# Designing a minibinder for a Bacteroidales RyR domain-containing protein

The target is a RyR domain-containing protein from Bacteroidales.

Target sequence: MKNIDLSKLMLPLELEELKELMAEEVHDTWAASRISEGWRYGTERNDQFKTHPCLVSYNELPEYEKEYDRRTALNTLRLIMDCGFEIKKIR

Starting binder sequence: SRAERLYKKLRSLYGDFIAITLLSDTTARVRYVDVNTDEVIEKEANVDSASELFDFLLTINTQYSLYKRYGGSPEHERKLREVLAEQ

Predicted structure:
């Protein structure tokens, strides 16, 4: 069943912040790795010339690109909680 | 068991990206191709350990997000087919 809309799940405010931090870290880690291998920003992905349109800062990504990372973070938090754990911000 | 529920969930969510195996009632193993290095990675977790489970799930979701968003190289795609065929 793929009709469940996980984007409508309410998270406590502190987990919304964690979700955003996780999304940014995923992007930044990927971008740093690509740049270290010689990739550069380009308007289209080109493996021969090593260009990718997402090689910008996380904050410069379009919202729909950020939403991909946010959905992945939400799914991770859901799986942890589905396994019987709670996640609490302590600072 | 918790391991069986996790196995079924991960197969449902990531079955076109990872090869996942139950090693026991408490241990799961994943094989995948690292999006950044094109290396085949094998990782195991005791699903009753909060730290191992967290690391396991974060790793899988991070790799999946990278793959879906940025795509794999031709070498990644070849290795991925091999990993998935081994199940």
């Amino acid at each position: 069943m793929k009709n469940i809309d996980l984007s409508k799940l309410m998270l406590p405010l502190e987990l919304e912040e964690l979700k955003e931090l996780m999304a940014e870290e995923v992007h930044d880690t990927w971008a740093a790795s690509r740049i270290s291998e010689g990739w550069r920003y380009g308007t289209e992905r080109n493996d021969q010339f090593k260009t990718h349109p997402c090689l910008v800062s996380y904050n410069e990504l379009p919202e729909y690109e950020k939403e991909y990372d946010r959905r992945t973070a939400l799914n991770t938090l859901r799986l942890i909680m589905d396994c019987g754990f709670e996640i609490k911000k302590i600072r | 068991s918790r391991a069986e529920r996790l196995y079924k969930k991960l197969r449902s969510l990531y079955g076109d990206f990872i090869a996942i195996t139950l090693l026991s009632d408490t241990t799961a193993r994943v094989r995948y191709v690292d999006v950044n290095t094109d290396e085949v990675i094998e990782k195991e977790a005791n699903v009753d350990s909060a730290s191992e489970l967290f690391d396991f799930l974060l790793t899988i979701n991070t790799q999946y997000s990278l793959y879906k968003r940025y795509g794999g190289s031709p070498e990644h795609e070849r290795k991925l087919r091999e990993v998935l065929a081994e199940q």

Every structure and binding outcome here is a prediction, with no measured affinities behind it.

## Step 1: R69I

The binder's Arg69, in helix 2, has no dependable contacts because the starting design cannot be placed reliably on the target. Isoleucine leaves predicted binding about the same. It touches target Tyr68, but that is apparently too little to matter, and the starting design remains the running best.

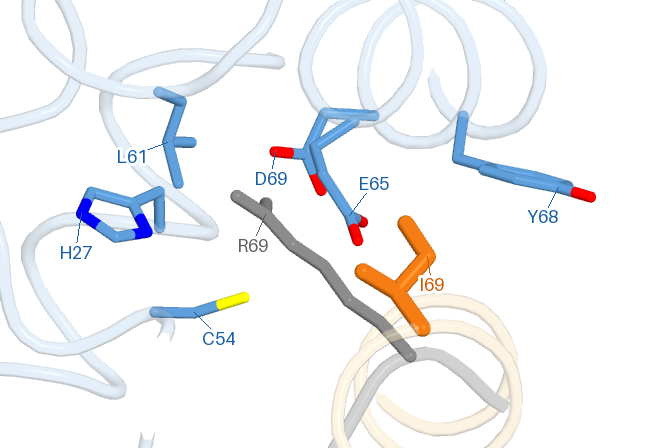
R69I near target Glu65, Tyr68 and Asp69, with the old side chain gray, the new one orange and target residues blue. These views use one predicted model apiece and draw its polar contacts as dashes; the discussion ignores those that don't recur across predictions.

## Step 2: R69M

The same arginine, still without known partners, becomes methionine. The prediction hardly moves. This flexible, uncharged side chain leaves the binder's placement uncertain and is not kept.

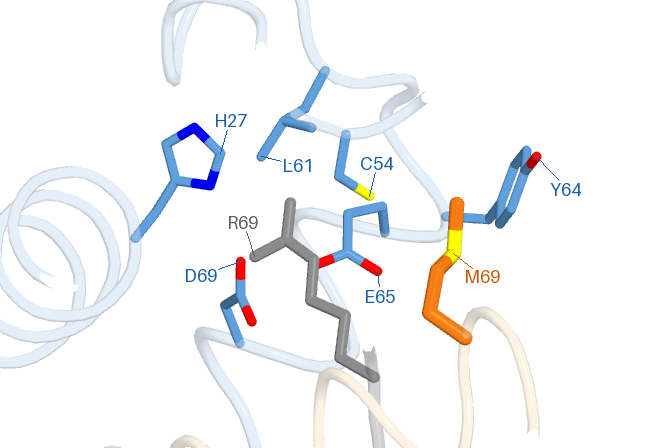
R69M near target Tyr64, Glu65 and Asp69.

## Step 3: R69N

Next, the unplaced Arg69 becomes a short, polar asparagine. Again there is no predicted gain or loss. Asn69 touches target Tyr68 and hydrogen-bonds to target Asp69, yet these local contacts seem insufficient, so arginine stays.

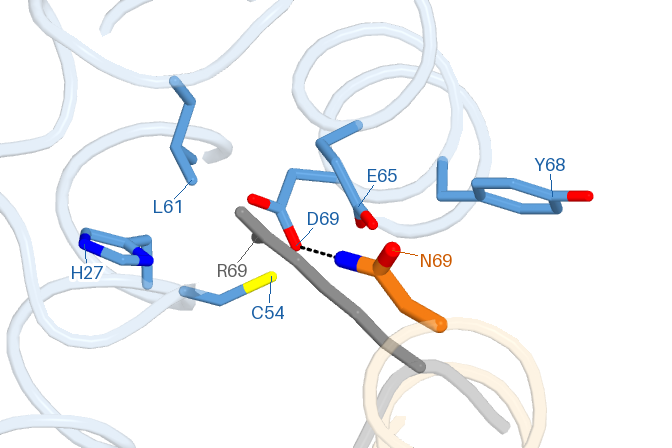
R69N near target Glu65, Tyr68 and Asp69.

## Step 4: L6F

In helix 1, the binder's Leu6, also without established contacts, becomes phenylalanine. Predicted binding is essentially unchanged, and leucine is retained. The complex remains unresolved, so this says little about which side chain fits.

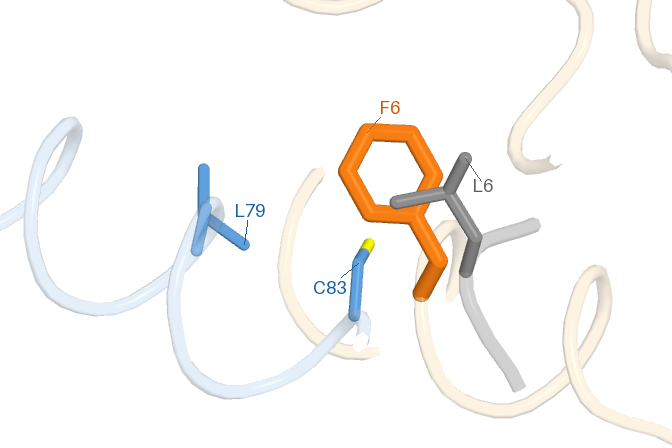
L6F near target Leu79 and Cys83.

## Step 5: L58W

The binder's Leu58, in helix 2 and likewise lacking reliable partners, becomes tryptophan. This design is predicted to bind far better and becomes the running best. Trp58 lies against target Met22, Glu25, Val26 and Thr76. Its broad ring system probably covers this largely nonpolar patch more fully than leucine can, anchoring the binder across two helical stretches of the target.

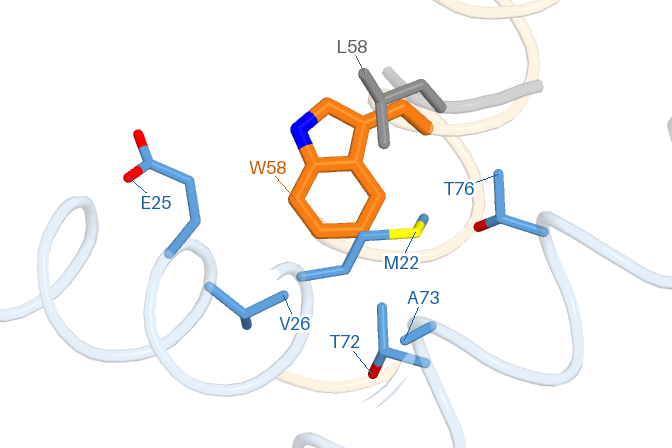
L58W among target Met22, Glu25, Val26 and Thr76.

## Step 6: L6F

Phenylalanine is tried again at binder position 6, where leucine now rests against target Cys83. This time it comes out behind in the prediction and is dropped. Phe6 still touches Cys83, but the binder's Arg2 loses both its contact with that residue and its hydrogen bond to the Cys83 backbone. The larger ring may displace the start of helix 1.

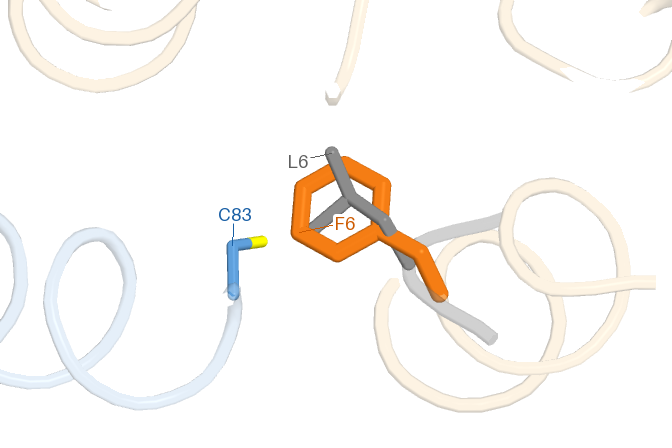
L6F beside target Cys83.

## Step 7: F54M and L57M

Two binder residues in helix 2 become methionine: Phe54, which touches target Met22, Thr76 and Ile80, and Leu57, which touches target Leu79 and Ile80. The pair is predicted to weaken binding greatly, so neither is kept.

Met54 reaches only Ile80 and Met57 only Leu79, while binder Leu6 leaves target Cys83. New contacts elsewhere, including hydrogen bonds from binder Asn36 to target Trp30 and Arg34, do not compensate. Slender methionines probably fill this hydrophobic surface less well, though their separate effects are unknown.

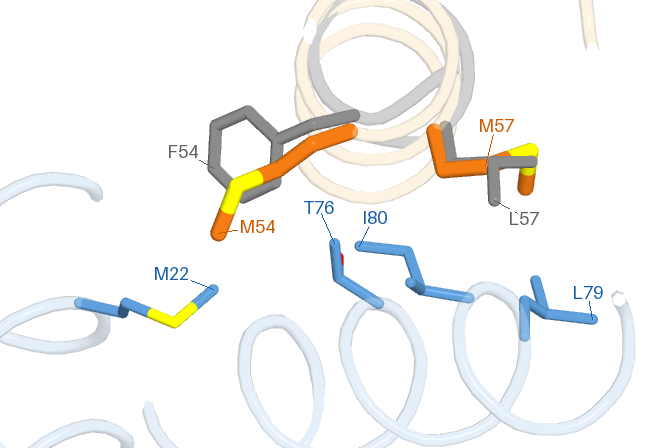
F54M and L57M near target Met22, Thr76, Leu79 and Ile80.

## Step 8: A28L

The binder's Ala28, in strand 2, makes no lasting contact with the target. Leucine there is predicted to be harmless but offers no advantage, and is not adopted. It makes no lasting contact either, which likely explains the indifference, although binder Trp58 does lose touch with target Glu25.

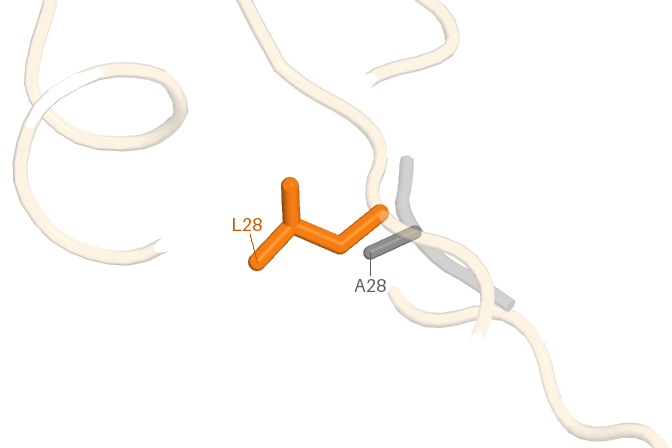
A28L, with no target residue close enough to show.

## Step 9: R2I and L66Y

In helix 1, binder Arg2 touches target Cys83 and hydrogen-bonds to its backbone; in helix 2, binder Leu66 leans on target Trp30. Together, isoleucine and tyrosine at these positions bring a predicted gain, and both enter the running best.

Ile2 keeps the Cys83 contact without the hydrogen bond. Tyr66 keeps Trp30, adds target Val26 and hydrogen-bonds to the Val26 backbone. An aromatic ring with a polar tip plausibly suits a nonpolar patch with accessible backbone, but neither replacement is tested alone, so the credit cannot be divided.

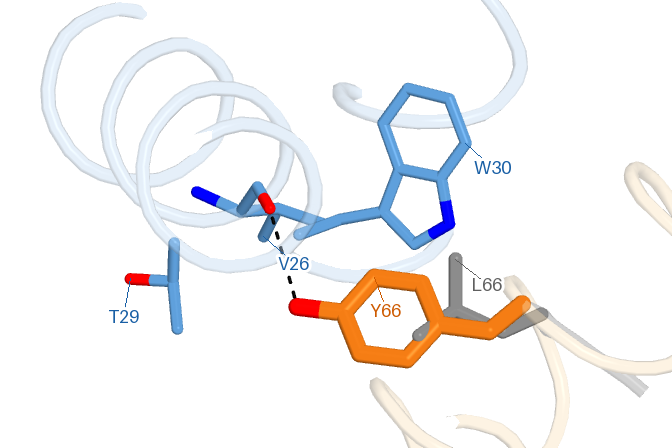
L66Y near target Val26, Thr29 and Trp30.

## Step 10: L6P and F54M

Binder Leu6, against target Cys83, becomes proline, while binder Phe54, against target Met22, Thr76 and Ile80, becomes methionine. The result is a large predicted loss, and both are discarded.

Pro6 still meets Cys83, but Met54 retains only Ile80 and the binder shifts. Its Ile2 leaves Cys83, and its Thr62 leaves target Val26 and Thr72. Proline tends to disrupt helices, and methionine again covers less than the ring does; either or both could be responsible.

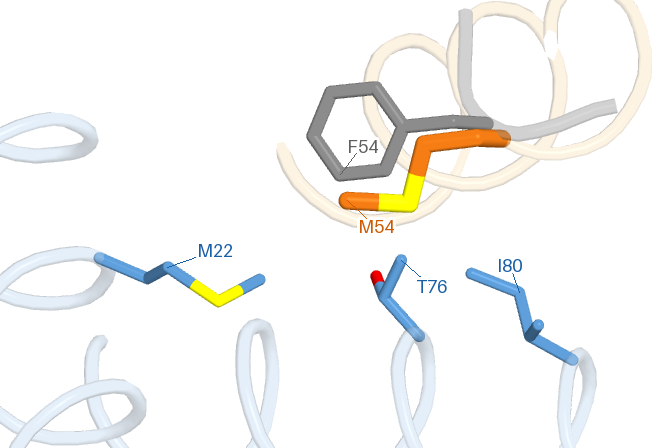
F54M near target Met22, Thr76 and Ile80.

## Step 11: K9R

The binder's Lys9, in helix 1, lies along target Leu79 and forms a salt bridge with target Asp82. Arginine makes little difference to predicted binding, so lysine stays. Arg9 preserves both interactions, though binder Arg69 loses a hydrogen bond to the backbone of target Glu65. A long side chain with a positive tip seems to suffice here.

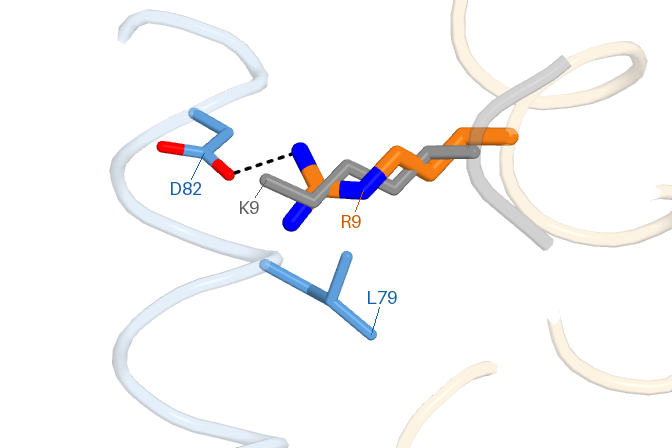
K9R beside target Leu79 and Asp82.

## Step 12: N61G

Glycine replaces the binder's Asn61, a helix 2 residue that hydrogen-bonds to target Thr76. The design comes out level in the prediction and is not carried forward. The Gly61 backbone bonds to target Thr72, and binder Leu13 reaches target Leu79, while binder Thr62 and Ser65 lose Thr72. These changes may roughly cancel.

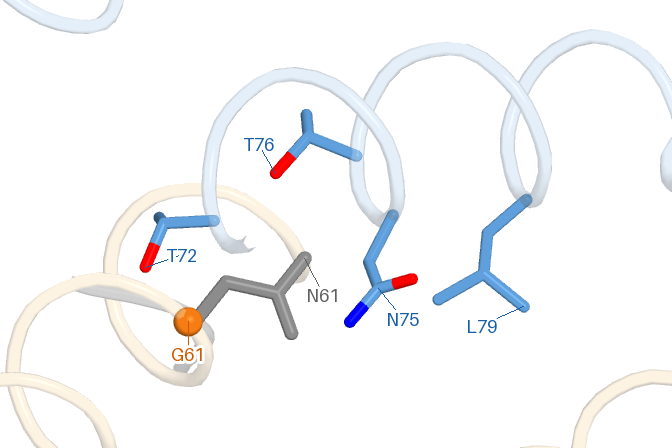
N61G among target Thr72, Asn75, Thr76 and Leu79.

## Step 13: F17I

The binder's Phe17 sits in a loop with no persistent target contact. With isoleucine there, the design is predicted to bind better and becomes the running best. Ile17 has no persistent contact either. Elsewhere, binder Asn61 gains target Asn75 and binder Thr62 loses target Thr72. The effect may be indirect, since these contacts do not clearly explain it.

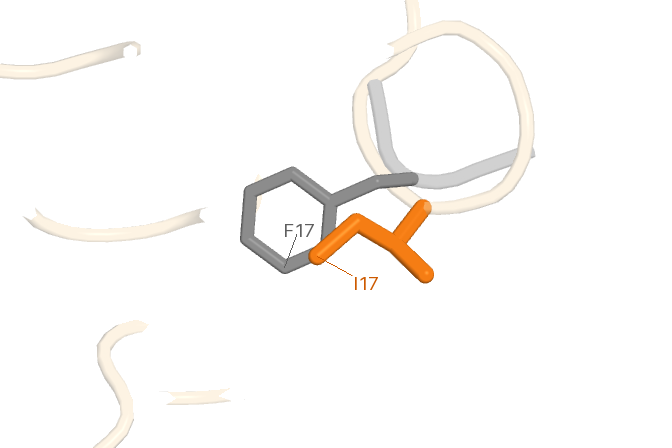
F17I, with no target residue close enough to show.

## Step 14: L6F

On this updated binder, Leu6 still touches target Cys83 and again becomes phenylalanine. The replacement is predicted to be very harmful and is rejected. Phe6 touches target Leu79 as well as Cys83, so added contact need not mean a better fit. As in step 6, the ring may be too bulky, though the contacts alone do not account for the loss.

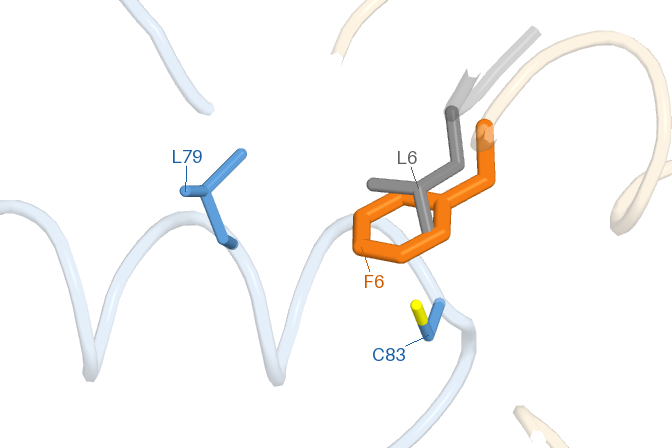
L6F beside target Leu79 and Cys83.

## Step 15: R69T

Binder Arg69 now forms salt bridges with target Glu65 and Asp69, hydrogen-bonds to the Glu65 backbone and rests on target Tyr68. Threonine is predicted to weaken binding sharply, so arginine remains.

Thr69 touches Glu65 and Tyr68 but loses the polar interactions, and new hydrogen bonds elsewhere do not make up for them. This acidic patch probably needs a long, positive side chain. Steps 1 to 3 likely miss that need because their starting design lacks a settled interface.

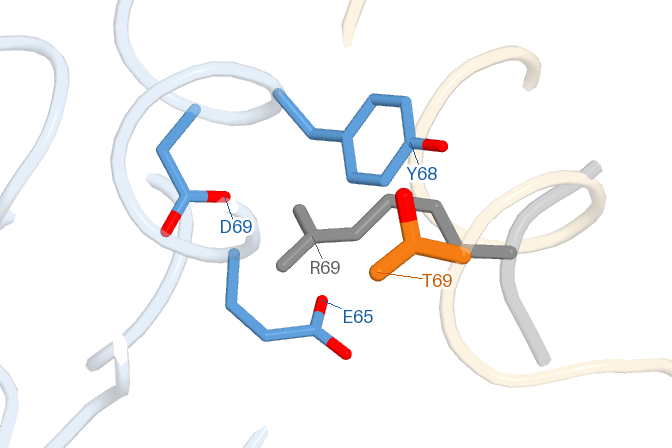
R69T near target Glu65, Tyr68 and Asp69.

## Step 16: L10Y

The binder's Leu10, in helix 1, only grazes target Leu79. Tyrosine in its place falls far behind in the prediction and is not kept. Tyr10 meets Leu79 more fully, but binder Leu6 loses target Cys83, Lys9 loses its salt bridge to target Asp82, and Trp58 loses target Glu25. Despite added contacts from binder Phe54 and Thr62, the bulky ring seems to wedge helix 1 out of position.

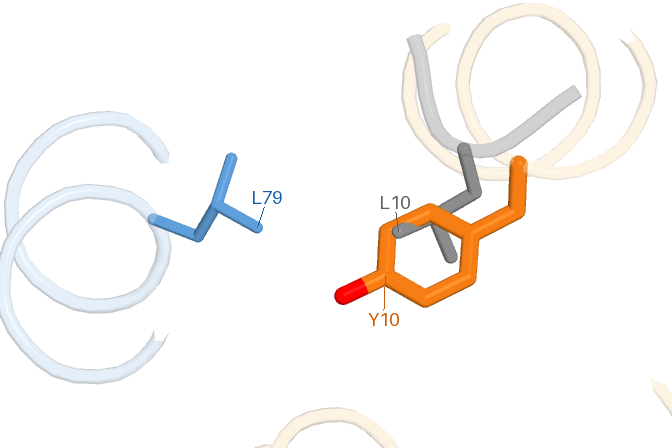
L10Y beside target Leu79.

## Step 17: A50Y and R69M

In helix 2, binder Ala50, which touches target Phe85, becomes tyrosine. Binder Arg69, engaged with target Glu65, Tyr68 and Asp69, becomes methionine. This design is predicted to bind far worse, and neither replacement survives. The binder can no longer be placed reliably. Losing the charge could be enough, given step 15, but tyrosine may also crowd Phe85.

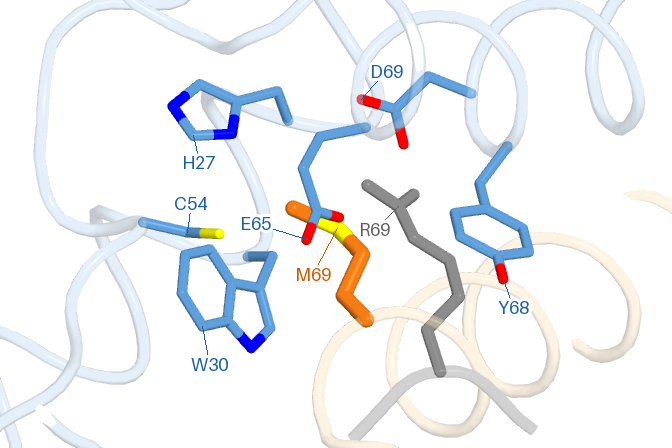
R69M near target Glu65, Tyr68 and Asp69.

## Step 18: R69A

Alanine alone replaces binder Arg69, which links target Glu65 and Asp69 and lies against Tyr68. A large predicted loss follows, and arginine is retained. Ala69 keeps only the Tyr68 contact, and binder Trp58 loses target Glu25. As with threonine, hydrogen bonds gained elsewhere fail to compensate, supporting the inference that charge and reach matter here.

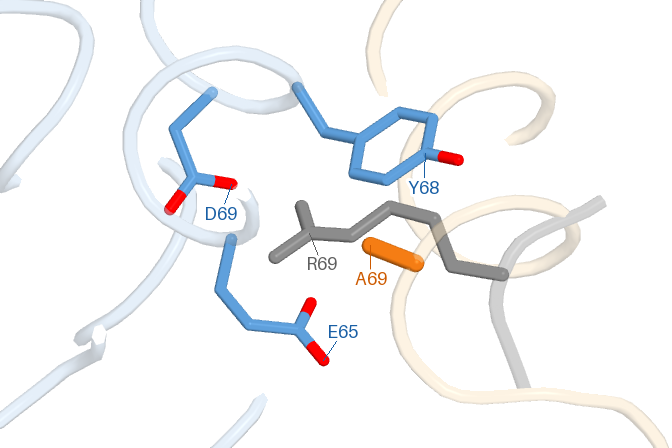
R69A near target Glu65, Tyr68 and Asp69.

## The resulting design

The best design overall carries R2I, F17I, L58W and L66Y. It has a confidently modelled interface and is predicted to bind far better than the start.

Final binder sequence: SIAERLYKKLRSLYGDIIAITLLSDTTARVRYVDVNTDEVIEKEANVDSASELFDFLWTINTQYSYYKRYGGSPEHERKLREVLAEQ

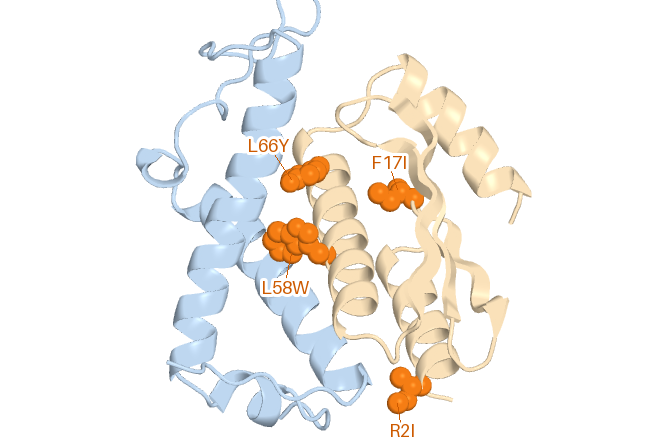
The whole final complex, with the target pale blue, the binder pale orange and side chains that differ from the start as orange spheres.

## What this target wants from a binder

The predictions favor an interface carried mainly by binder helix 2. Tryptophan at position 58 covers target Met22, Glu25, Val26 and Thr76, while Phe54 and Leu57 supply hydrophobic bulk around target Thr76, Leu79 and Ile80. Arginine at 69 pairs with the target's acidic Glu65 and Asp69. Tyrosine at 66 appears to suit target Val26 and Trp30, although its predicted gain comes jointly with Ile2.

On helix 1, they favor aliphatic side chains at 2 and 6 against target Cys83, and lysine or arginine at 9 facing target Asp82. Isoleucine is preferred to phenylalanine at loop position 17, for unclear reasons.

The predictions argue against phenylalanine at 6, tyrosine at 10 and short, neutral residues at 69. Methionine at 54 or 57, proline at 6 and tyrosine at 50 also call for caution, though each appears only in combination. Throughout, extra contact is a poor trade when it disturbs the hydrophobic fit or the salt bridges.